The target is a response regulator receiver domain protein from Planctomycetota.

Target sequence: MSESARKVLILSGDLFFTSSLRSAAESAGFAAEIDAMPNAQRFVPKLASEEYSAVVIDLESPGLDVSKVIEALPAEPRPRTIAFGPHVQVARLEAARQAGCDHVVSRGQISANLATLLTGEA

Starting binder sequence: SAEKLAEFMERFLRNRDFVNPEFRRIFKDLYDVFVELVESGDMSDEDQKEFIRKFRKLYRANRAAERRRRRQ

Folding the sequences together gives this model.
């Protein structure tokens, strides 16, 4: 069976918020895998070897380099990238857009809209 | 030590019936990352401080939930 995985990798150490994001993803039909202390040595091989429909990126993760996430994405199928952070951190949000994230949203926006973001219905 | 903390967390997860099963999932997520960092040797002092902070916060939240259940 070669059906595309409905699996999301969530790179965030905000434990309670990621629990709510996991619930939203699961309600939308996705399995969620949480990396509570993101590290490129761990997520780069995972992104190269496992099929994810999406990668959710908490921009406040200490030491997380968004460009390394983008660089590690397989080309086919390419997981969509959904970055989030505090709405007041305009420079951080813009840097994520410049790095190539497909969606860059506030915490409120991802809390309300994750299912839509995962399915491609902007 | 980090190894001692990992052993504590493993026993904590194995032997506890969580009043809110979502706490078990969250503790497991944190435990898995911690064990991997310990085994790989990649844990910086800052990583350890951040882990302890996260663990304490989660532990307090779980205890508060347990106390609410006991009061009925």
């Amino acid at each position: 069976m070669s059906e595309s995985a409905r699996k999301v990798l969530i790179l965030s150490g905000d434990l309670f918020f990621t629990s709510s994001l996991r619930s939203a993803a699961e309600s939308a039909g996705f399995a969620a895998e949480i990396d509570a202390m993101p590290n490129a040595q761990r997520f780069v091989p995972k992104l190269a070897s496992e099929e994810y429909s999406a990668v959710v990126i908490d921009l406040e993760s200490p030491g997380l380099d968004v460009s390394k996430v983008i660089e590690a994405l397989p080309a086919e199928p390419r997981p969509r990238t959904i970055a989030f952070g505090p709405h007041v951190q305009v420079a951080r949000l813009e840097a994520a857009r410049q790095a190539g994230c497909d969606h860059v949203v506030s915490r409120g926006q991802i809390s309300a809209n994750l299912a839509t973001l995962l399915t491609g219905e902007a | 030590s980090a190894e001692k903390l990992a052993e504590f967390m493993e026993r904590f997860l194995r032997n506890r019936d969580f009043v809110n099963p979502e706490f078990r999932r969250i503790f497991k997520d944190l435990y898995d990352v911690f064990v991997e960092l310990v085994e790989s040797g990649d844990m910086s002092d800052e990583d350890q401080k951040e882990f302890i902070r996260k663990f304490r916060k989660l532990y307090r939240a779980n205890r508060a939930a347990e106390r609410r259940r006991r009061r009925q």

All structures and binding effects described here are computed predictions rather than measurements.

## Design 1: positions 36 and 42

The binder substitutions E36->F and D42->T give a predicted gain and are carried forward. F36, in helix 2, trades a salt bridge with target R42 for contact with both R42 and Q41, while the loop residue T42 settles against target Q41, which aspartate only grazed. Covering these long side chains may be worth more than an exposed ion pair, although either substitution could be responsible.

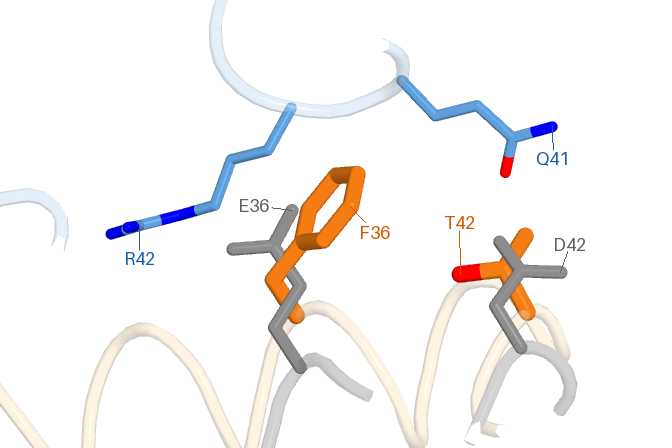
E36->F and D42->T beside target Q41 and R42, with old side chains gray, new ones orange and target residues blue. Throughout, dashed lines are the polar contacts of just the one model drawn; the description keeps to bonds found in a majority of the models.

## Design 2: positions 32 and 50

D32->S with E50->M brings a predicted loss, so the parent stays. Binder position 32 gives up a marginal contact with target R42, and M50 meets target M37 as glutamate did. Binder L58 also leaves target L15. Removing two acids near an arginine-bearing surface may contribute.

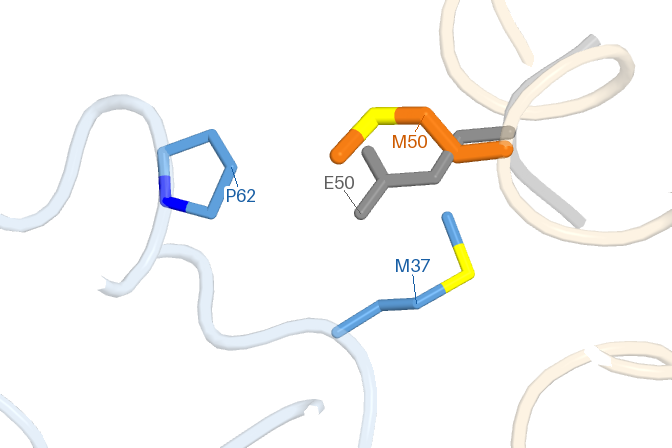
E50->M with target M37 and P62.

## Design 3: position 30

L30->A alone causes a large predicted loss, leaving no reliable binding pose, and is discarded. In the parent, L30 only brushes target L15, A36 and M37. The leucine probably fills space at this hydrophobic patch or supports the binder's helices in a way alanine cannot.

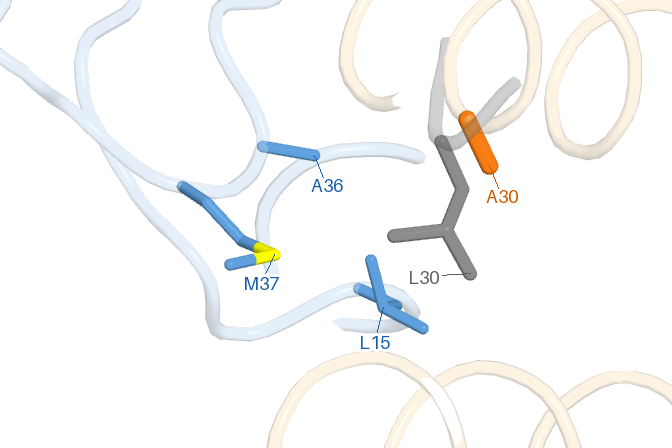
L30->A laid onto the parent's pose, with target L15, A36 and M37.

## Design 4: positions 26 and 50

A predicted gain follows I26->M and E50->R, and this design becomes the parent. Isoleucine touched target L15 and S19, whereas the flexible, unbranched M26 lies against L15 and F16. R50, in helix 3, keeps target M37 and reaches P62. Binder E22 gains a salt bridge to target R22 and closer contact with S19, and binder L30 closes on target L15. The improved fit cannot be assigned to one substitution.

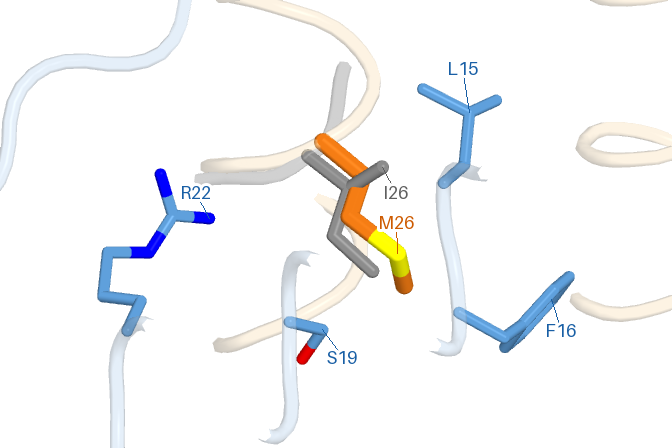
I26->M with target L15, F16, S19 and R22.

## Design 5: positions 33 and 51

Combining V33->R and F51->Y produces a large predicted loss, and the parent is retained. Both original residues lie against target M37, with V33 also touching target A36, but the variant cannot be placed with confidence. A bulky charge or an added hydroxyl may be hard to accommodate in this nonpolar cluster.

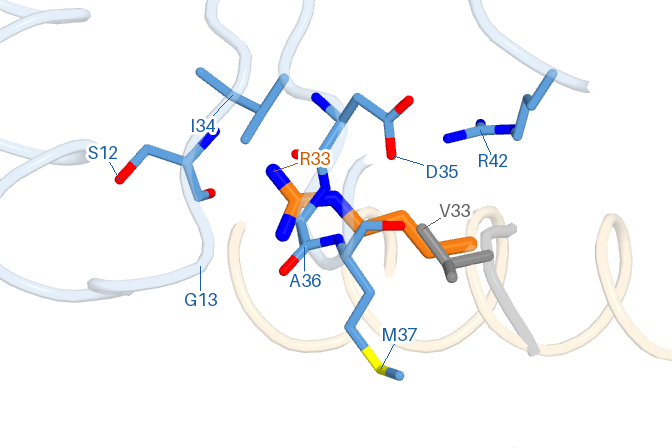
V33->R laid onto the parent's pose, with nearby target residues including A36, M37 and R42.

## Design 6: positions 26 and 54

M26->A and K54->L are set aside after a large predicted loss. A26 still touches target L15 but no longer reaches F16. L54 keeps target M37 but cannot donate lysine's hydrogen bond to the backbone of target G13. Binder E22 also loses its polar links to target S19 and R22, and F36 leaves target Q41, so the disturbance appears widespread.

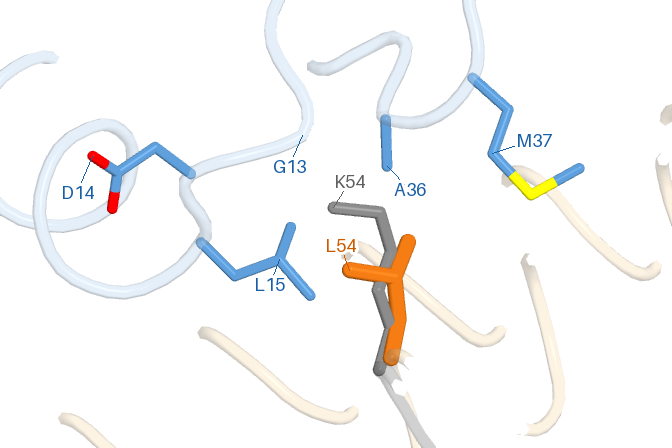
K54->L with target G13, D14, L15, A36 and M37.

## Design 7: positions 23 and 69

F23->Y together with R69->A yields a predicted gain, and both are kept. Y23 rests against target F16 just as phenylalanine did, and binder position 69 has no stable target contact in either form. The only other change is that binder V33 leaves target A36, so the contacts do not explain the gain.

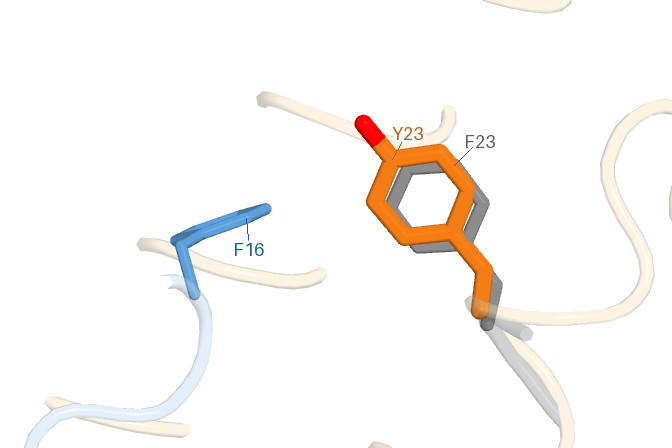
F23->Y beside target F16.

## Design 8: positions 25 and 29

With R25->Y and D29->G there is a large predicted loss, and the parent stands. Its R25 pairs with target E26 despite lying near the like-charged target R22, while its D29 pairs with R22 and touches target I34. The variant has neither charge and finds no dependable pose. Glycine may also destabilize helix 2.

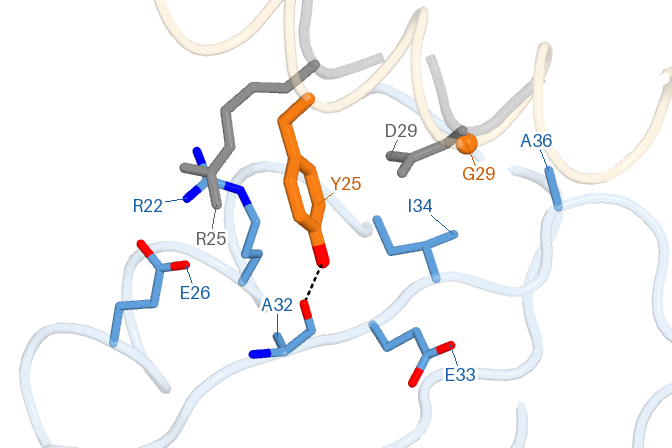
R25->Y and D29->G with surrounding target residues including R22, E26 and I34.

## Design 9: positions 26 and 29

The pair M26->F and D29->L incurs a large predicted loss and is dropped. No convincing complex emerges. A rigid ring may not fit where methionine adapts to target L15, F16 and S19, and leucine cannot replace the salt bridge from binder D29 to target R22. Losing D29 is common to this design and the preceding one, though neither isolates it.

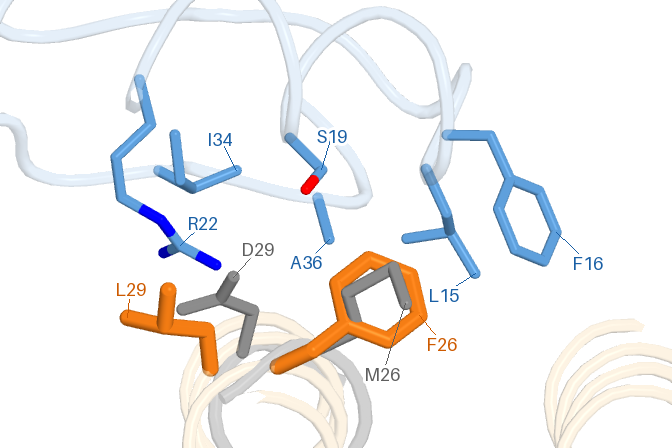
M26->F and D29->L laid onto the parent's pose, with target residues including L15, F16, S19 and R22.

## Design 10: positions 32 and 37

D32->A and L37->Q lead to a predicted loss, leaving the parent unchanged. Binder position 32 remains at the fringe of target R42. L37 sat against target N39, whereas the polar Q37 only skims N39 and M37. Binder V33 also shifts from target R42 to A36. Looser packing at this edge is a plausible cause.

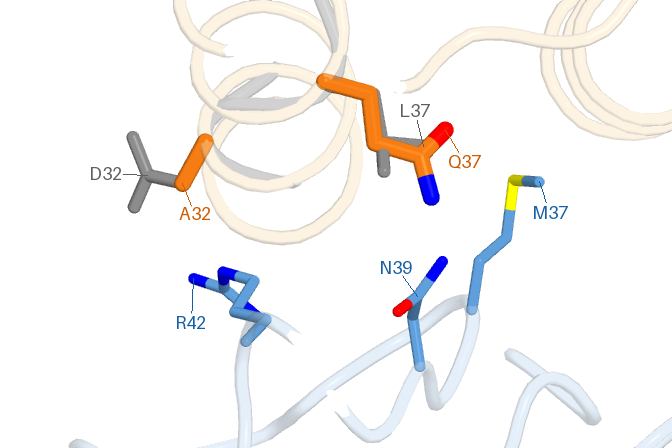
L37->Q and D32->A with target M37, N39 and R42.

## Design 11: positions 33 and 36

V33->S with F36->E registers a predicted loss and is not adopted. S33 hydrogen-bonds to the backbone of target I34 and A36 but gives up valine's contacts with target M37 and R42. E36 forms salt bridges with target R42 and K46 while losing Q41. Further off, binder E22 loses its bridge to target R22, and K54 leaves target M37. The new polar bonds apparently do not repay these costs.

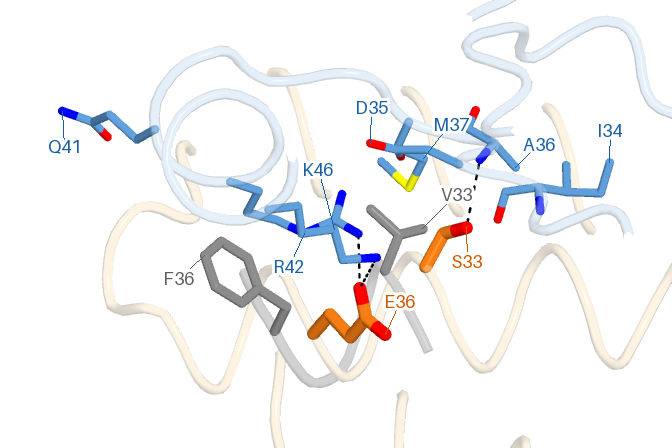
V33->S and F36->E with target residues including I34, A36, M37, Q41, R42 and K46.

## Design 12: position 34

On its own, F34->L delivers a predicted gain and establishes a new parent. Neither side chain makes lasting contact with the target. Binder V33 moves from target R42 to A36, and binder T42 leaves target Q41. These shifts offer no clear explanation, and the smaller residue may act indirectly through the binder's own packing.

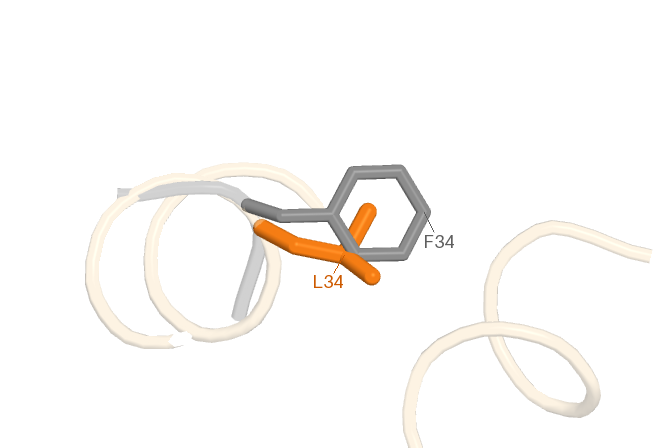
F34->L, with no target residue close enough to be drawn.

## Design 13: positions 19 and 61

A large predicted loss accompanies V19->S and A61->R, which are rejected. Binder V19 lies in a loop without persistent target contact, while A61 sits against target F16. The variant's placement is uncertain. Arginine may crowd a site suited to a methyl group, although an effect on the loop cannot be excluded.

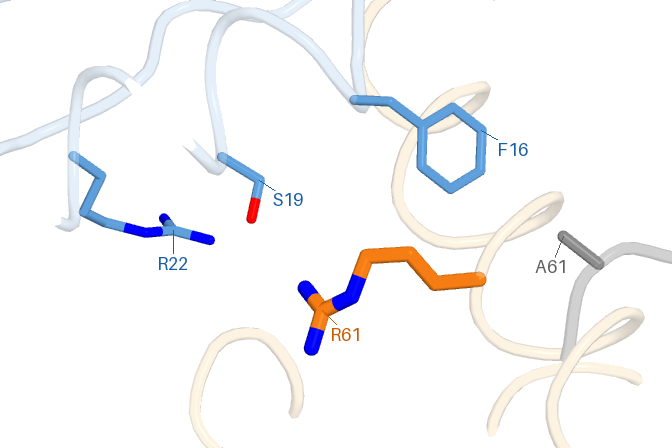
A61->R laid onto the parent's pose, with target F16, S19 and R22.

## Design 14: positions 33 and 48

Pairing V33->S with Q48->L results in a predicted loss, so the parent is kept. S33 hydrogen-bonds to target R42 and the backbone of target A36 and M37, while binder position 48 stays clear of the interface. Binder L37 gains contacts, but L30 slips from target L15 to M37. Serine's bonds may merely replace those it would make with water, without matching valine's nonpolar fit.

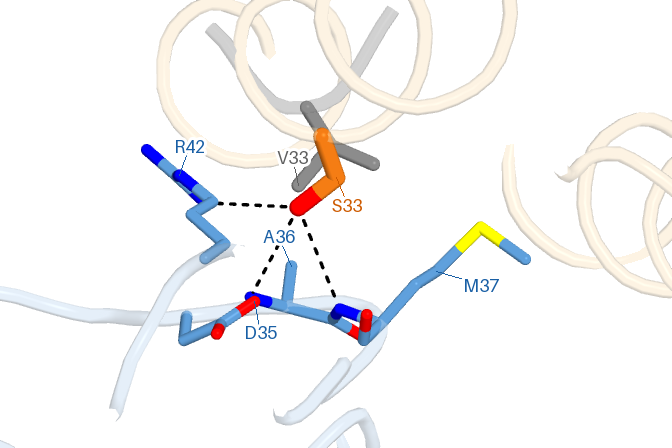
V33->S with target D35, A36, M37 and R42.

## Design 15: positions 23 and 36

The reversions Y23->F and F36->E give a large predicted loss and are not retained. Binder position 23 still meets target F16. E36 again bridges to target R42 and K46 at the expense of Q41, and binder L58 loses target L15. The result agrees with designs 1, 7 and 11 in favoring Y23 and F36, without separating their contributions.

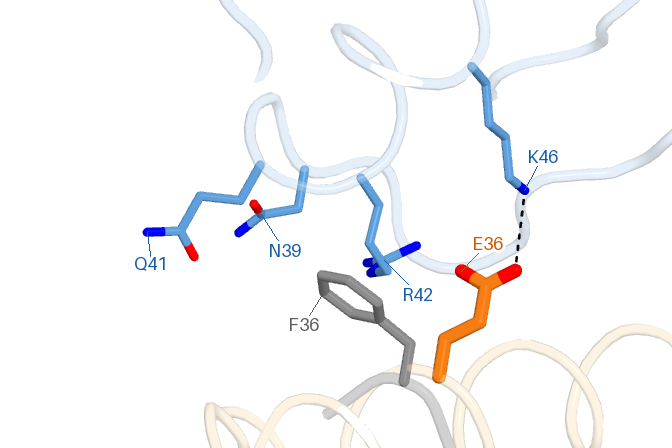
F36->E with target N39, Q41, R42 and K46.

## Design 16: position 22

The single substitution E22->Y carries a large predicted loss, and the parent remains. Glutamate hydrogen-bonds to target S19 and forms a salt bridge with target R22, whereas tyrosine makes only glancing contact with S19. This site therefore appears to reward a carboxylate that can serve both partners.

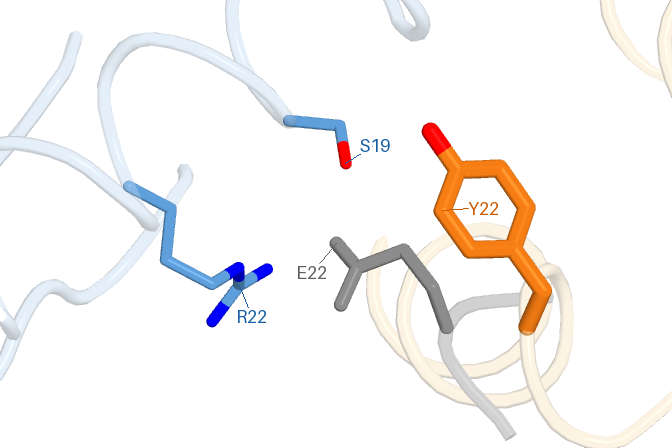
E22->Y with target S19 and R22.

## Design 17: positions 25 and 32

For R25->M with D32->S, the outcome is a large predicted loss, and neither is kept. M25 cannot pair with target E26 and hardly reaches target R22, while S32 only grazes target I34. Binder E22 also loses its hold on target S19 and R22. Although a like-charge approach to R22 is removed, the surrounding polar network seems to unravel.

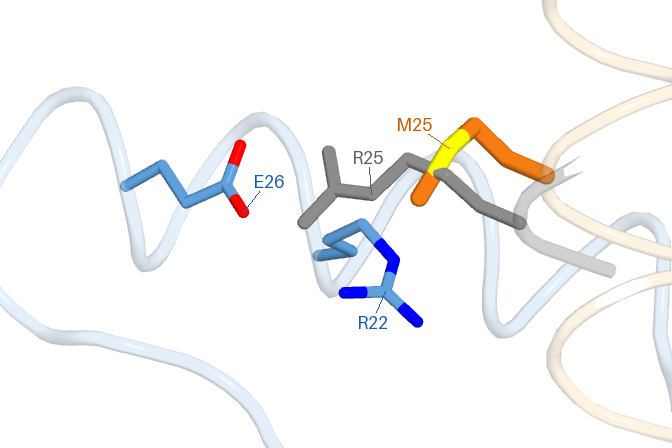
R25->M with target R22 and E26.

## Design 18: positions 33 and 47

V33->S and D47->E show a large predicted loss against the parent and are discarded. S33 makes the same hydrogen bonds as in design 14, and binder L30 again leaves target L15. The longer E47 reaches further onto target M37, which binder L37 also joins. The contacts do not reveal why this loss exceeds those of the other S33 designs.

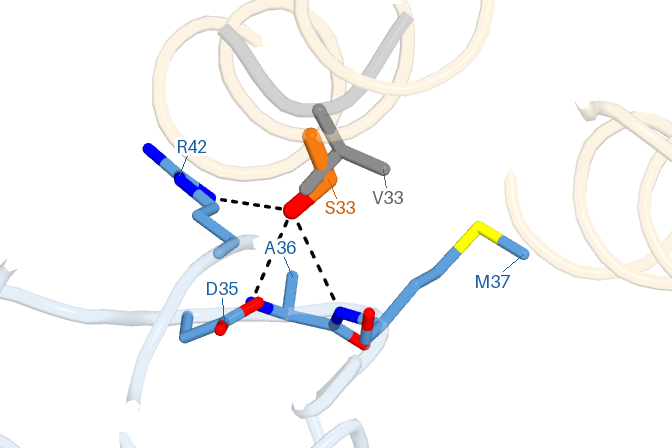
V33->S with target D35, A36, M37 and R42.

## The resulting binder

Design 12 is the best overall, with a confidently modelled interface and a large predicted gain over the start. It carries F23->Y, I26->M, F34->L, E36->F, D42->T, E50->R and R69->A.

Final binder sequence: SAEKLAEFMERFLRNRDFVNPEYRRMFKDLYDVLVFLVESGTMSDEDQKRFIRKFRKLYRANRAAERRARRQ

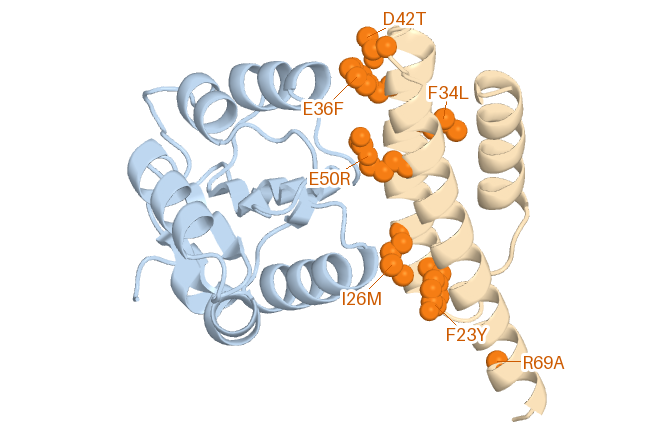
The final complex, with the target pale blue, the binder pale orange and side chains that differ from the start as orange spheres.

The predictions favor close nonpolar coverage of two target patches. Around target L15 and F16, the binder presents Y23, a flexible M26, leucines at 30 and 58, and a small A61. Around target A36 and M37, it presents V33 and F51, with R50 extending to target P62 and K54 bonding to the backbone of target G13. Beside target Q41 and R42, designs with aromatic F36 fare better than those with glutamate. Away from the target, leucine is preferred to phenylalanine at binder position 34.

Charge is favored at the target's S19, R22 and E26, where the binder's acidic E22 and D29 engage R22, E22 also bonds to S19, and basic R25 pairs with E26.

The predictions argue most directly against shrinking binder L30 to alanine or replacing E22 with tyrosine. On the weaker evidence of paired substitutions, they also discourage removing the charges at binder positions 25, 29, 32 and 54, placing alanine or phenylalanine at 26, introducing polar residues at 33 or 37, and putting arginine at 61.